The target is a bacterial arsenate reductase: MSETLRIYHNARCSKSRAACALVREQGFEPEVVEYLKSPPSRSELAELLRKLGMPAVSIVRKGEDIYKSEYQGRELNEEQWLDAVVKHPILIERPIVVRGERAVVARPPERVLELLRD

The starting binder is a nanobody: QVQLQESGGGLVQPGGSLRLSCAASGRTLRFSYLGWFRQAPGKGREFVASILWLGGDTDYTDSVKGRFTISRDNAKNTMYLQMNNLKPEDTATYYCARENDYDDIFDERGYAHWGQGTQVTVSS

Here is the predicted structure of the unmutated complex.
Amino acid sequence: MSETLRIYHNARCSKSRAACALVREQGFEPEVVEYLKSPPSRSELAELLRKLGMPAVSIVRKGEDIYKSEYQGRELNEEQWLDAVVKHPILIERPIVVRGERAVVARPPERVLELLRD
Amino acid sequence: QVQLQESGGGLVQPGGSLRLSCAASGRTLRFSYLGWFRQAPGKGREFVASILWLGGDTDYTDSVKGRFTISRDNAKNTMYLQMNNLKPEDTATYYCARENDYDDIFDERGYAHWGQGTQVTVSS
């Protein structure tokens, strides 16, 4: 049974572009979510983190200007990080690829292959 | 562990052409973006063009669209920038680089492993 692959995509991101290309090279057509244009809700983000098996802080992009200006050096709990990422979607590490109950952060892009196995 | 080396720069008259090469050594480029940037004296380094090794997806800054073509030769592990209809505004040191973990393909912060640069001078 094959579920649709969903890719949380940023067109400026090299690894996000590569993940899309790799999925298509393998014969799959992903559902592409441009999460900066259509940000995930808080509940959607929480579900992504559950599927990833990762805390919110682990998907925070610490190289972004908003991280450096507002969050660097602060000790936030899980709910506070979730709030921060919902407020600032640019903080979301990409690409995140989801298939059913499984998800990966495709860094490197080849990690999408983990989701192609049943 | 990747090392990049540019070549092919020179002096050319307006309207002329040059072909830059970026020879890569080290590990595979299959899932990597490589890019060309340029820096004129007294200015910052600006994006020129990029290419995804897998599939050949390319992007260009507006001022070079239709005049410059980025390409790659997988067998030679080399990226090229064919520059046609050169203008004095294209005068700069041209650098190639490989994406890093920041990975914004239009921003120099998204690149590392910069080559030493090759000078392109367009002079009437």

The site combines helical target residues (S14, K15, R17, A18, A21, L22, E25, D65, P109, E110) with loop residues (A11, R12, C13, R61, G63, E64, R94, R107). The nanobody's CDR1 and CDR2 lie mainly against the stretch from S14 to E25, while CDR3 reaches R12 through K15 and the arginines nearby. Numbering is sequential along each chain, with no antibody scheme. All structures and binding effects here are computed, and none is measured. Each step edits the baseline, the best design up to that point.

Step 1 makes E99Y in CDR3, and the nanobody is predicted to bind far worse. The glutamate hydrogen-bonds to and packs against the target's S14 and forms a salt bridge with K15. With tyrosine there is no reliable pose to inspect, but a plausible reading is that an aromatic ring is too bulky for this polar spot.

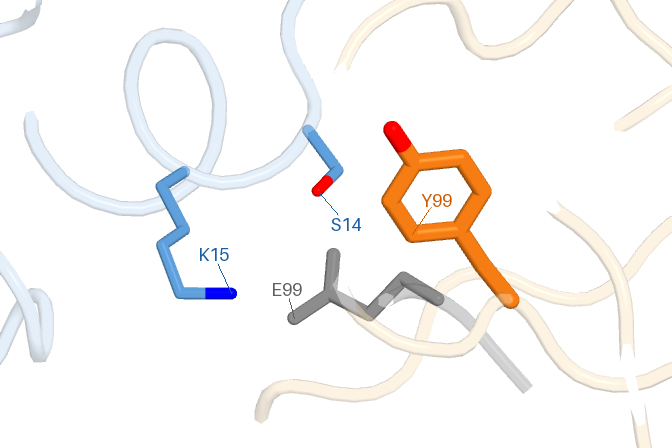
E99Y beside the target's S14 and K15, with the old side chain in gray, the new one in orange and target residues in blue. These views use one predicted model apiece and draw its polar contacts as dashes; the text goes by what most predictions agree on, which may be fewer bonds.

Step 2, Y33H+L54V+D103M+I105Y, is far less likely to bind, by the model. In the baseline, Y33 and I105 both rest on the target's S14 and R17, L54 touches A21, and D103 pairs with the target's K15, R94 and R107. Methionine cannot make those salt bridges, which makes it a suspect, but the complex is too uncertain to separate the edits.

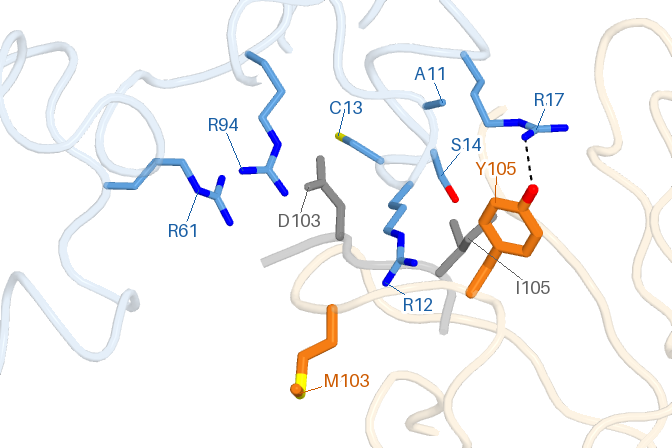
I105Y and D103M with the target's A11 through S14, R17, R61 and R94.

Step 3 tries Y33F+L54N+D103K+I105R, and predicted binding again falls sharply. Lysine replaces an acid held among basic target residues, and arginine arrives beside the target's R12 and R17. Charge repulsion is a reasonable guess, though no convincing pose emerges to support it.

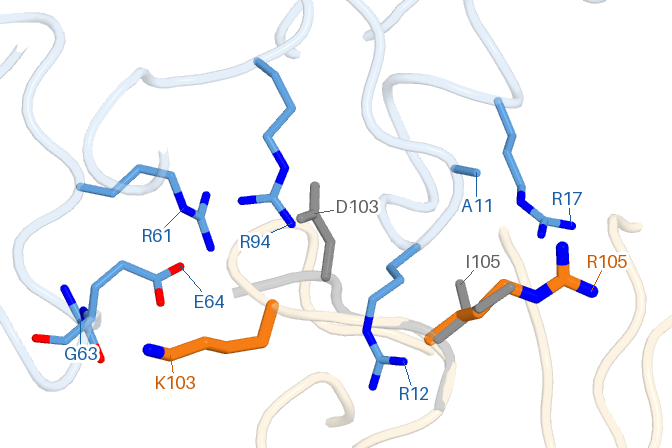
D103K and I105R laid onto the earlier pose, with the target's A11, R12, R17, R61, G63, E64 and R94.

In step 4, I105S alone leaves the nanobody much less likely to bind, by the model. This CDR3 isoleucine makes a main-chain hydrogen bond with the target's R12 and packs against S14 and R17. Serine could in principle keep that bond, so the loss of a clear pose suggests that the side-chain packing matters.

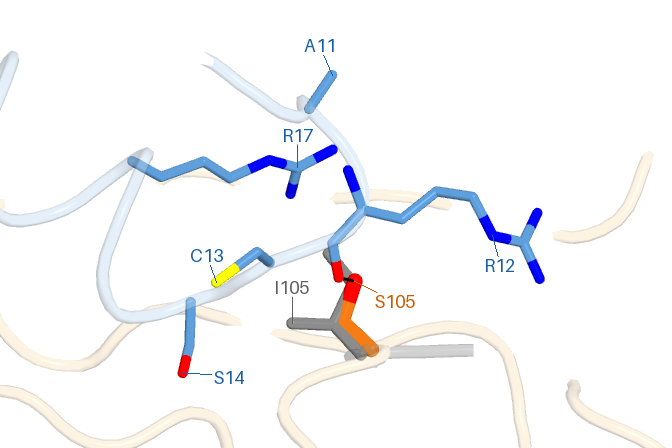
I105S with the target's A11 through S14 and R17.

Step 5, I105N, is also predicted to bind far worse. Asparagine is nearer isoleucine in size, yet the model cannot place the binder with confidence. Volume alone apparently does not replace a branched hydrocarbon against the target's S14 and R17.

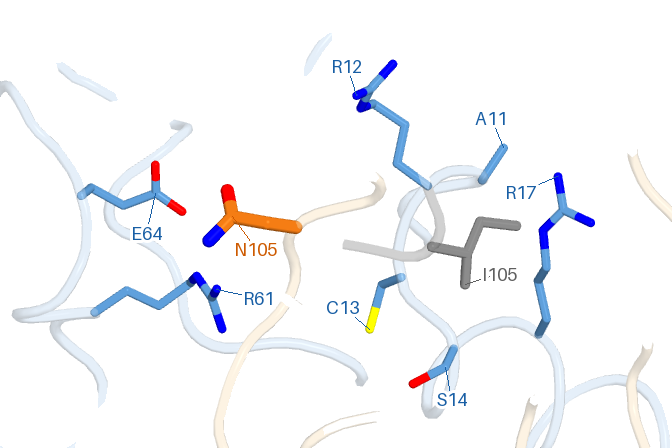
I105N laid onto the earlier pose, with the target's A11 through S14, R17, R61 and E64.

Step 6 combines D101P+D104P+F106M+R109Y in CDR3, and modelled binding is far weaker. The edits remove the charges that pair D101 with the target's K15, D104 with R12 and the binder's R109 with D65, along with the F106 ring that lies on R12. The prolines may also distort the loop. Without a trustworthy structure, no single edit can be blamed.

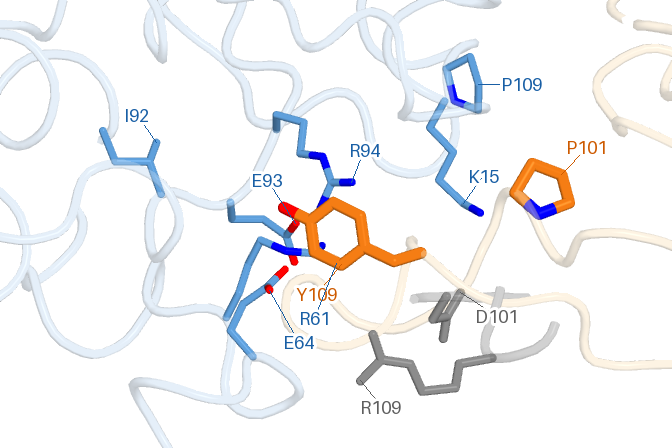
R109Y and D101P laid onto the earlier pose, with the target's K15, R61, E64, I92, E93, R94 and P109.

With I105K in step 7, the nanobody is predicted to bind much more weakly. Lysine has a hydrocarbon stem, but it is unbranched and brings a positive charge near the target's R12 and R17. The pose is again unresolved. Taken together, the single edits here suggest a need for compact, nonpolar packing.

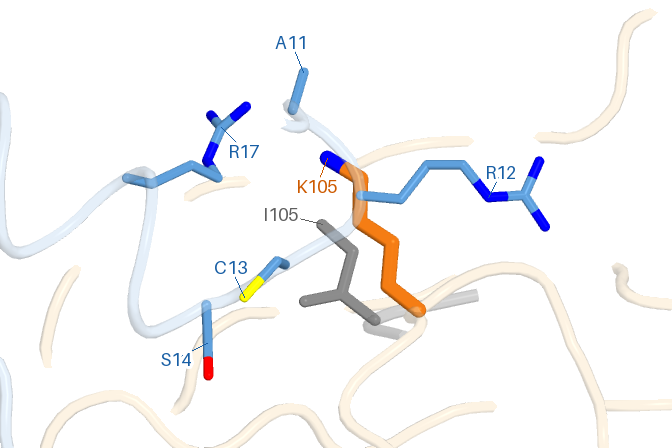
I105K with the target's A11 through S14 and R17.

Step 8 makes L54R in CDR2, and predicted binding is essentially unchanged. The arginine trades leucine's contact with the target's A21 for a salt bridge to E25. Meanwhile the binder's R30 loses its own bridge to E25, and D101 and D103 lose theirs to K15. The new ion pair seems to replace an existing one, and the baseline stays.

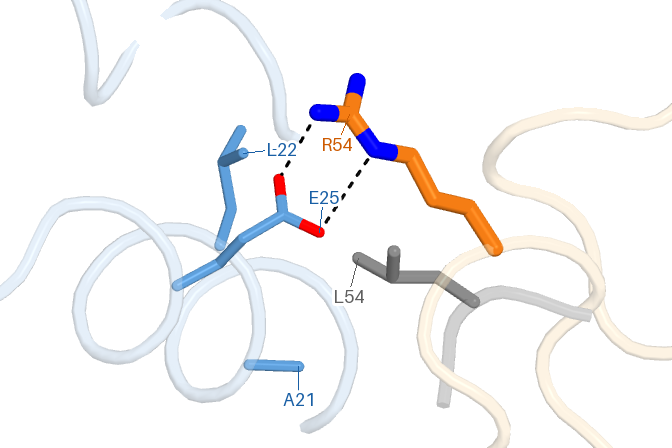
L54R with the target's A21, L22 and E25.

Step 9, F31L in CDR1, is predicted to bind more tightly and becomes the baseline. Phenylalanine packs against the target's L22, P109 and E110, while leucine keeps L22 and E110. The binder's D101 also loses its bridge to K15. These contacts do not explain the gain, though a smaller hydrophobic side chain may sit more comfortably here.

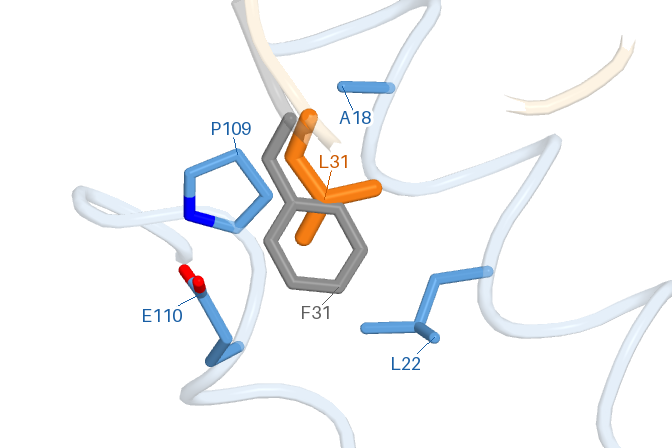
F31L with the target's A18, L22, P109 and E110.

Step 10, L52R+D59G+N100S+D103N, is about as likely to bind as the baseline, by the model. R52 only grazes the target where leucine packed on A18, G59 gives up the salt bridge to R17, and S100 loses the backbone hydrogen bond to K15. N103 exchanges salt bridges with the target's R61, R94 and R107 for hydrogen bonds to S14, R94 and R107. Elsewhere, R30, L31 and Y33 lose contact with E25, E110 and R17, respectively. The contacts do not account for so mild a result, but a neutral amide at 103 is evidently tolerated in this combination. These edits are not kept.

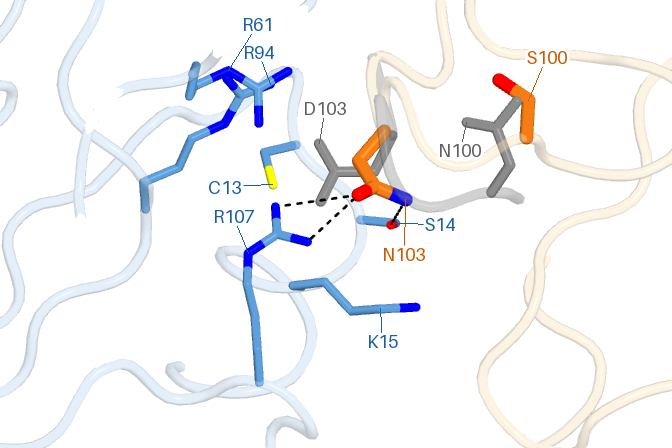
D103N and N100S with the target's C13, S14, K15, R61, R94 and R107.

Step 11 makes L52F in CDR2, with no appreciable change in predicted binding. The ring keeps the contact with the target's A18 and extends to A21, but the binder's L54 loses its packing on A21 and E25. The two residues appear to compete for the same helix surface, and L52 stays.

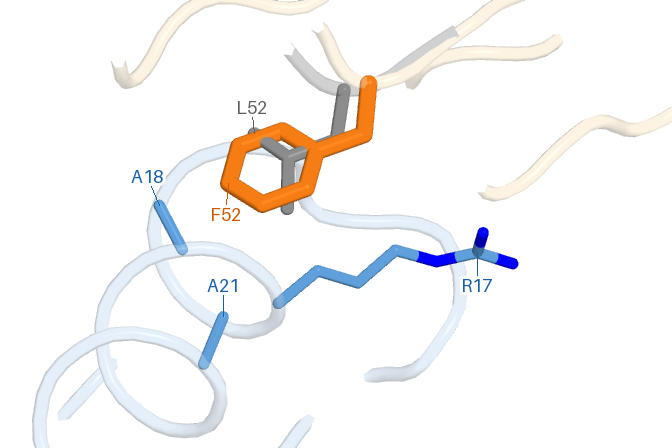
L52F with the target's R17, A18 and A21.

After Y33Q in step 12, the nanobody is predicted to bind far better, and this design becomes the baseline. The CDR1 tyrosine packs on the target's S14 and R17 and hydrogen-bonds to R17, whereas glutamine touches only S14. The binder's L52 now packs on R17, and Y102 gains packing on R61 and a backbone hydrogen bond to R94. Against that, L54 loses contact with E25, and E99 and D103 each lose a hydrogen bond to S14. Removing the ring may let the neighboring loops settle better, though the contacts alone do not explain the size of the gain.

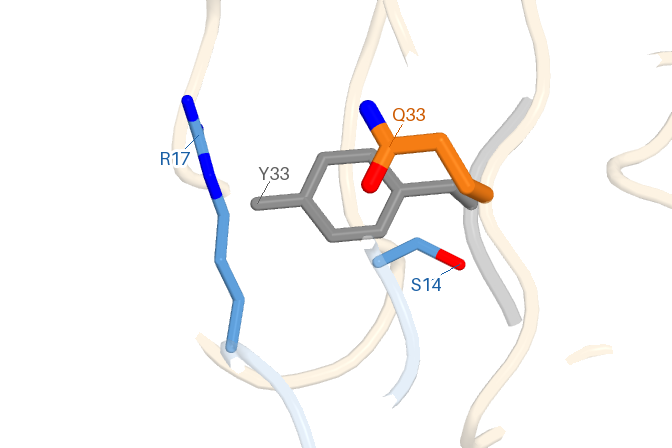
Y33Q with the target's S14 and R17.

Step 13, L54I+E99T+N100G+D107E, is more likely to bind, by the model, and all the edits carry forward. I54 adds the target's E25 to leucine's contacts with A21 and L22. T99 gives up the salt bridge to K15 but hydrogen-bonds to S14, and G100 keeps the backbone bond to K15, which needs no side chain. The binder's D107 scarcely reaches the target's R12, while the longer glutamate forms a salt bridge with it. Y102 loses packing on R61, and I105 on C13. Several of these changes could help, and none can be credited alone.

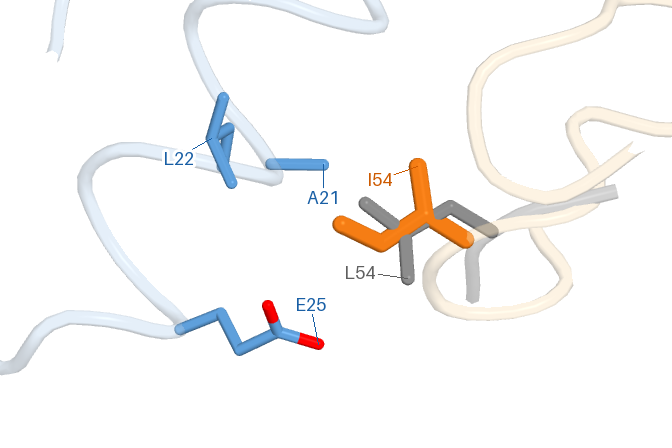
L54I with the target's A21, L22 and E25.

In step 14, R30W+T99N+Y102W+E107Y is predicted to bind more weakly and is set aside. W30 packs on the target's L22 instead of pairing with E25, and Y107 makes only a glancing contact with R12. W102 lies against R61, G63 and E64 but lacks the hydrogen bonds that Y102 makes to R61 and E64. N99 preserves the S14 contacts, while the binder's R109 loses its bridge to D65. Trading polar partners for aromatic packing is the likely cost.

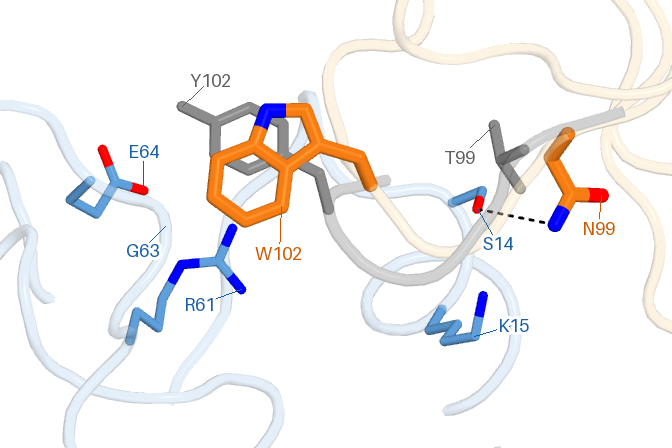
Y102W and T99N with the target's S14, K15, R61, G63 and E64.

Step 15, R30T+T99F+Y102R+R109D, is predicted to bind far worse, so the baseline holds. The binder's T30, R102 and D109 make no lasting contact, giving up the target's E25, the R61 to E64 loop and D65. F99 packs on S14 but cannot hydrogen-bond through its side chain. Q33, G100 and D101 lose contacts with the target's S14, K15 and R107, respectively. D101 and D103 gain bridges to K15 and R61, but D103 also comes close to the like-charged E64. The damage appears spread across the interface.

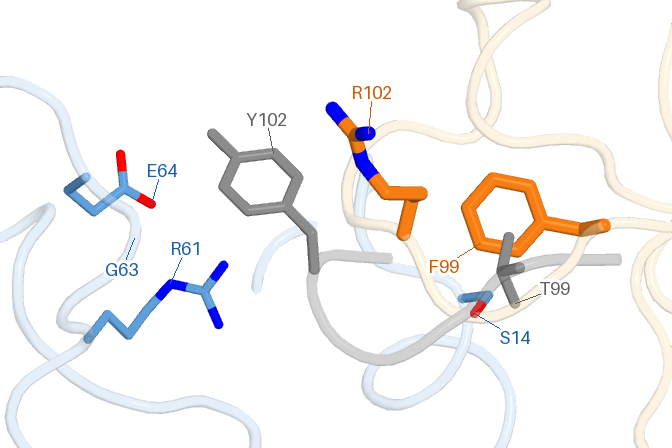
Y102R and T99F with the target's S14, R61, G63 and E64.

The best design overall comes from step 13 and carries F31L+Y33Q+L54I+E99T+N100G+D107E. It has a confidently modelled interface and is predicted to bind far better than the starting nanobody: QVQLQESGGGLVQPGGSLRLSCAASGRTLRLSQLGWFRQAPGKGREFVASILWIGGDTDYTDSVKGRFTISRDNAKNTMYLQMNNLKPEDTATYYCARTGDYDDIFEERGYAHWGQGTQVTVSS

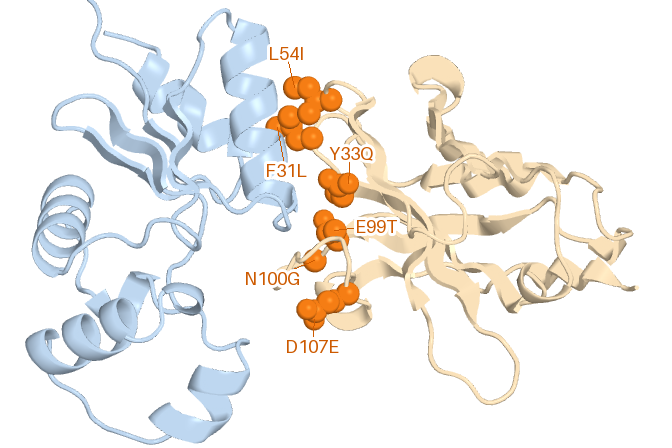
The whole final complex, with the target in pale blue, the binder in pale orange and side chains that differ from the start as orange spheres.

For this target, the predictions favor an acidic CDR3 against the basic patch. The binder's D103 sits among the target's K15, R94 and R107, with D101 also pairing with R107, while D104, E107 and the F106 ring engage R12. I105 should stay, since every replacement tried is predicted to bind far worse. Y102 covers the target's R61 to E64 loop, and the binder's R30 and R109 meet the acidic E25 and D65, although these residues were changed only in groups.

Near the target's S14, the model favors polar, nonaromatic side chains: glutamine at binder position 33, and a hydrogen-bonding residue such as threonine at 99. It prefers leucine to phenylalanine at 31, and aliphatic residues at 52 and 54 suffice along the helix, where added bulk or positive charge brings no predicted gain. The changes to avoid are an aromatic ring at 99, a polar or basic residue at 105, and combinations that remove several of the interface's charged side chains in favor of prolines, aromatics or reversed charges.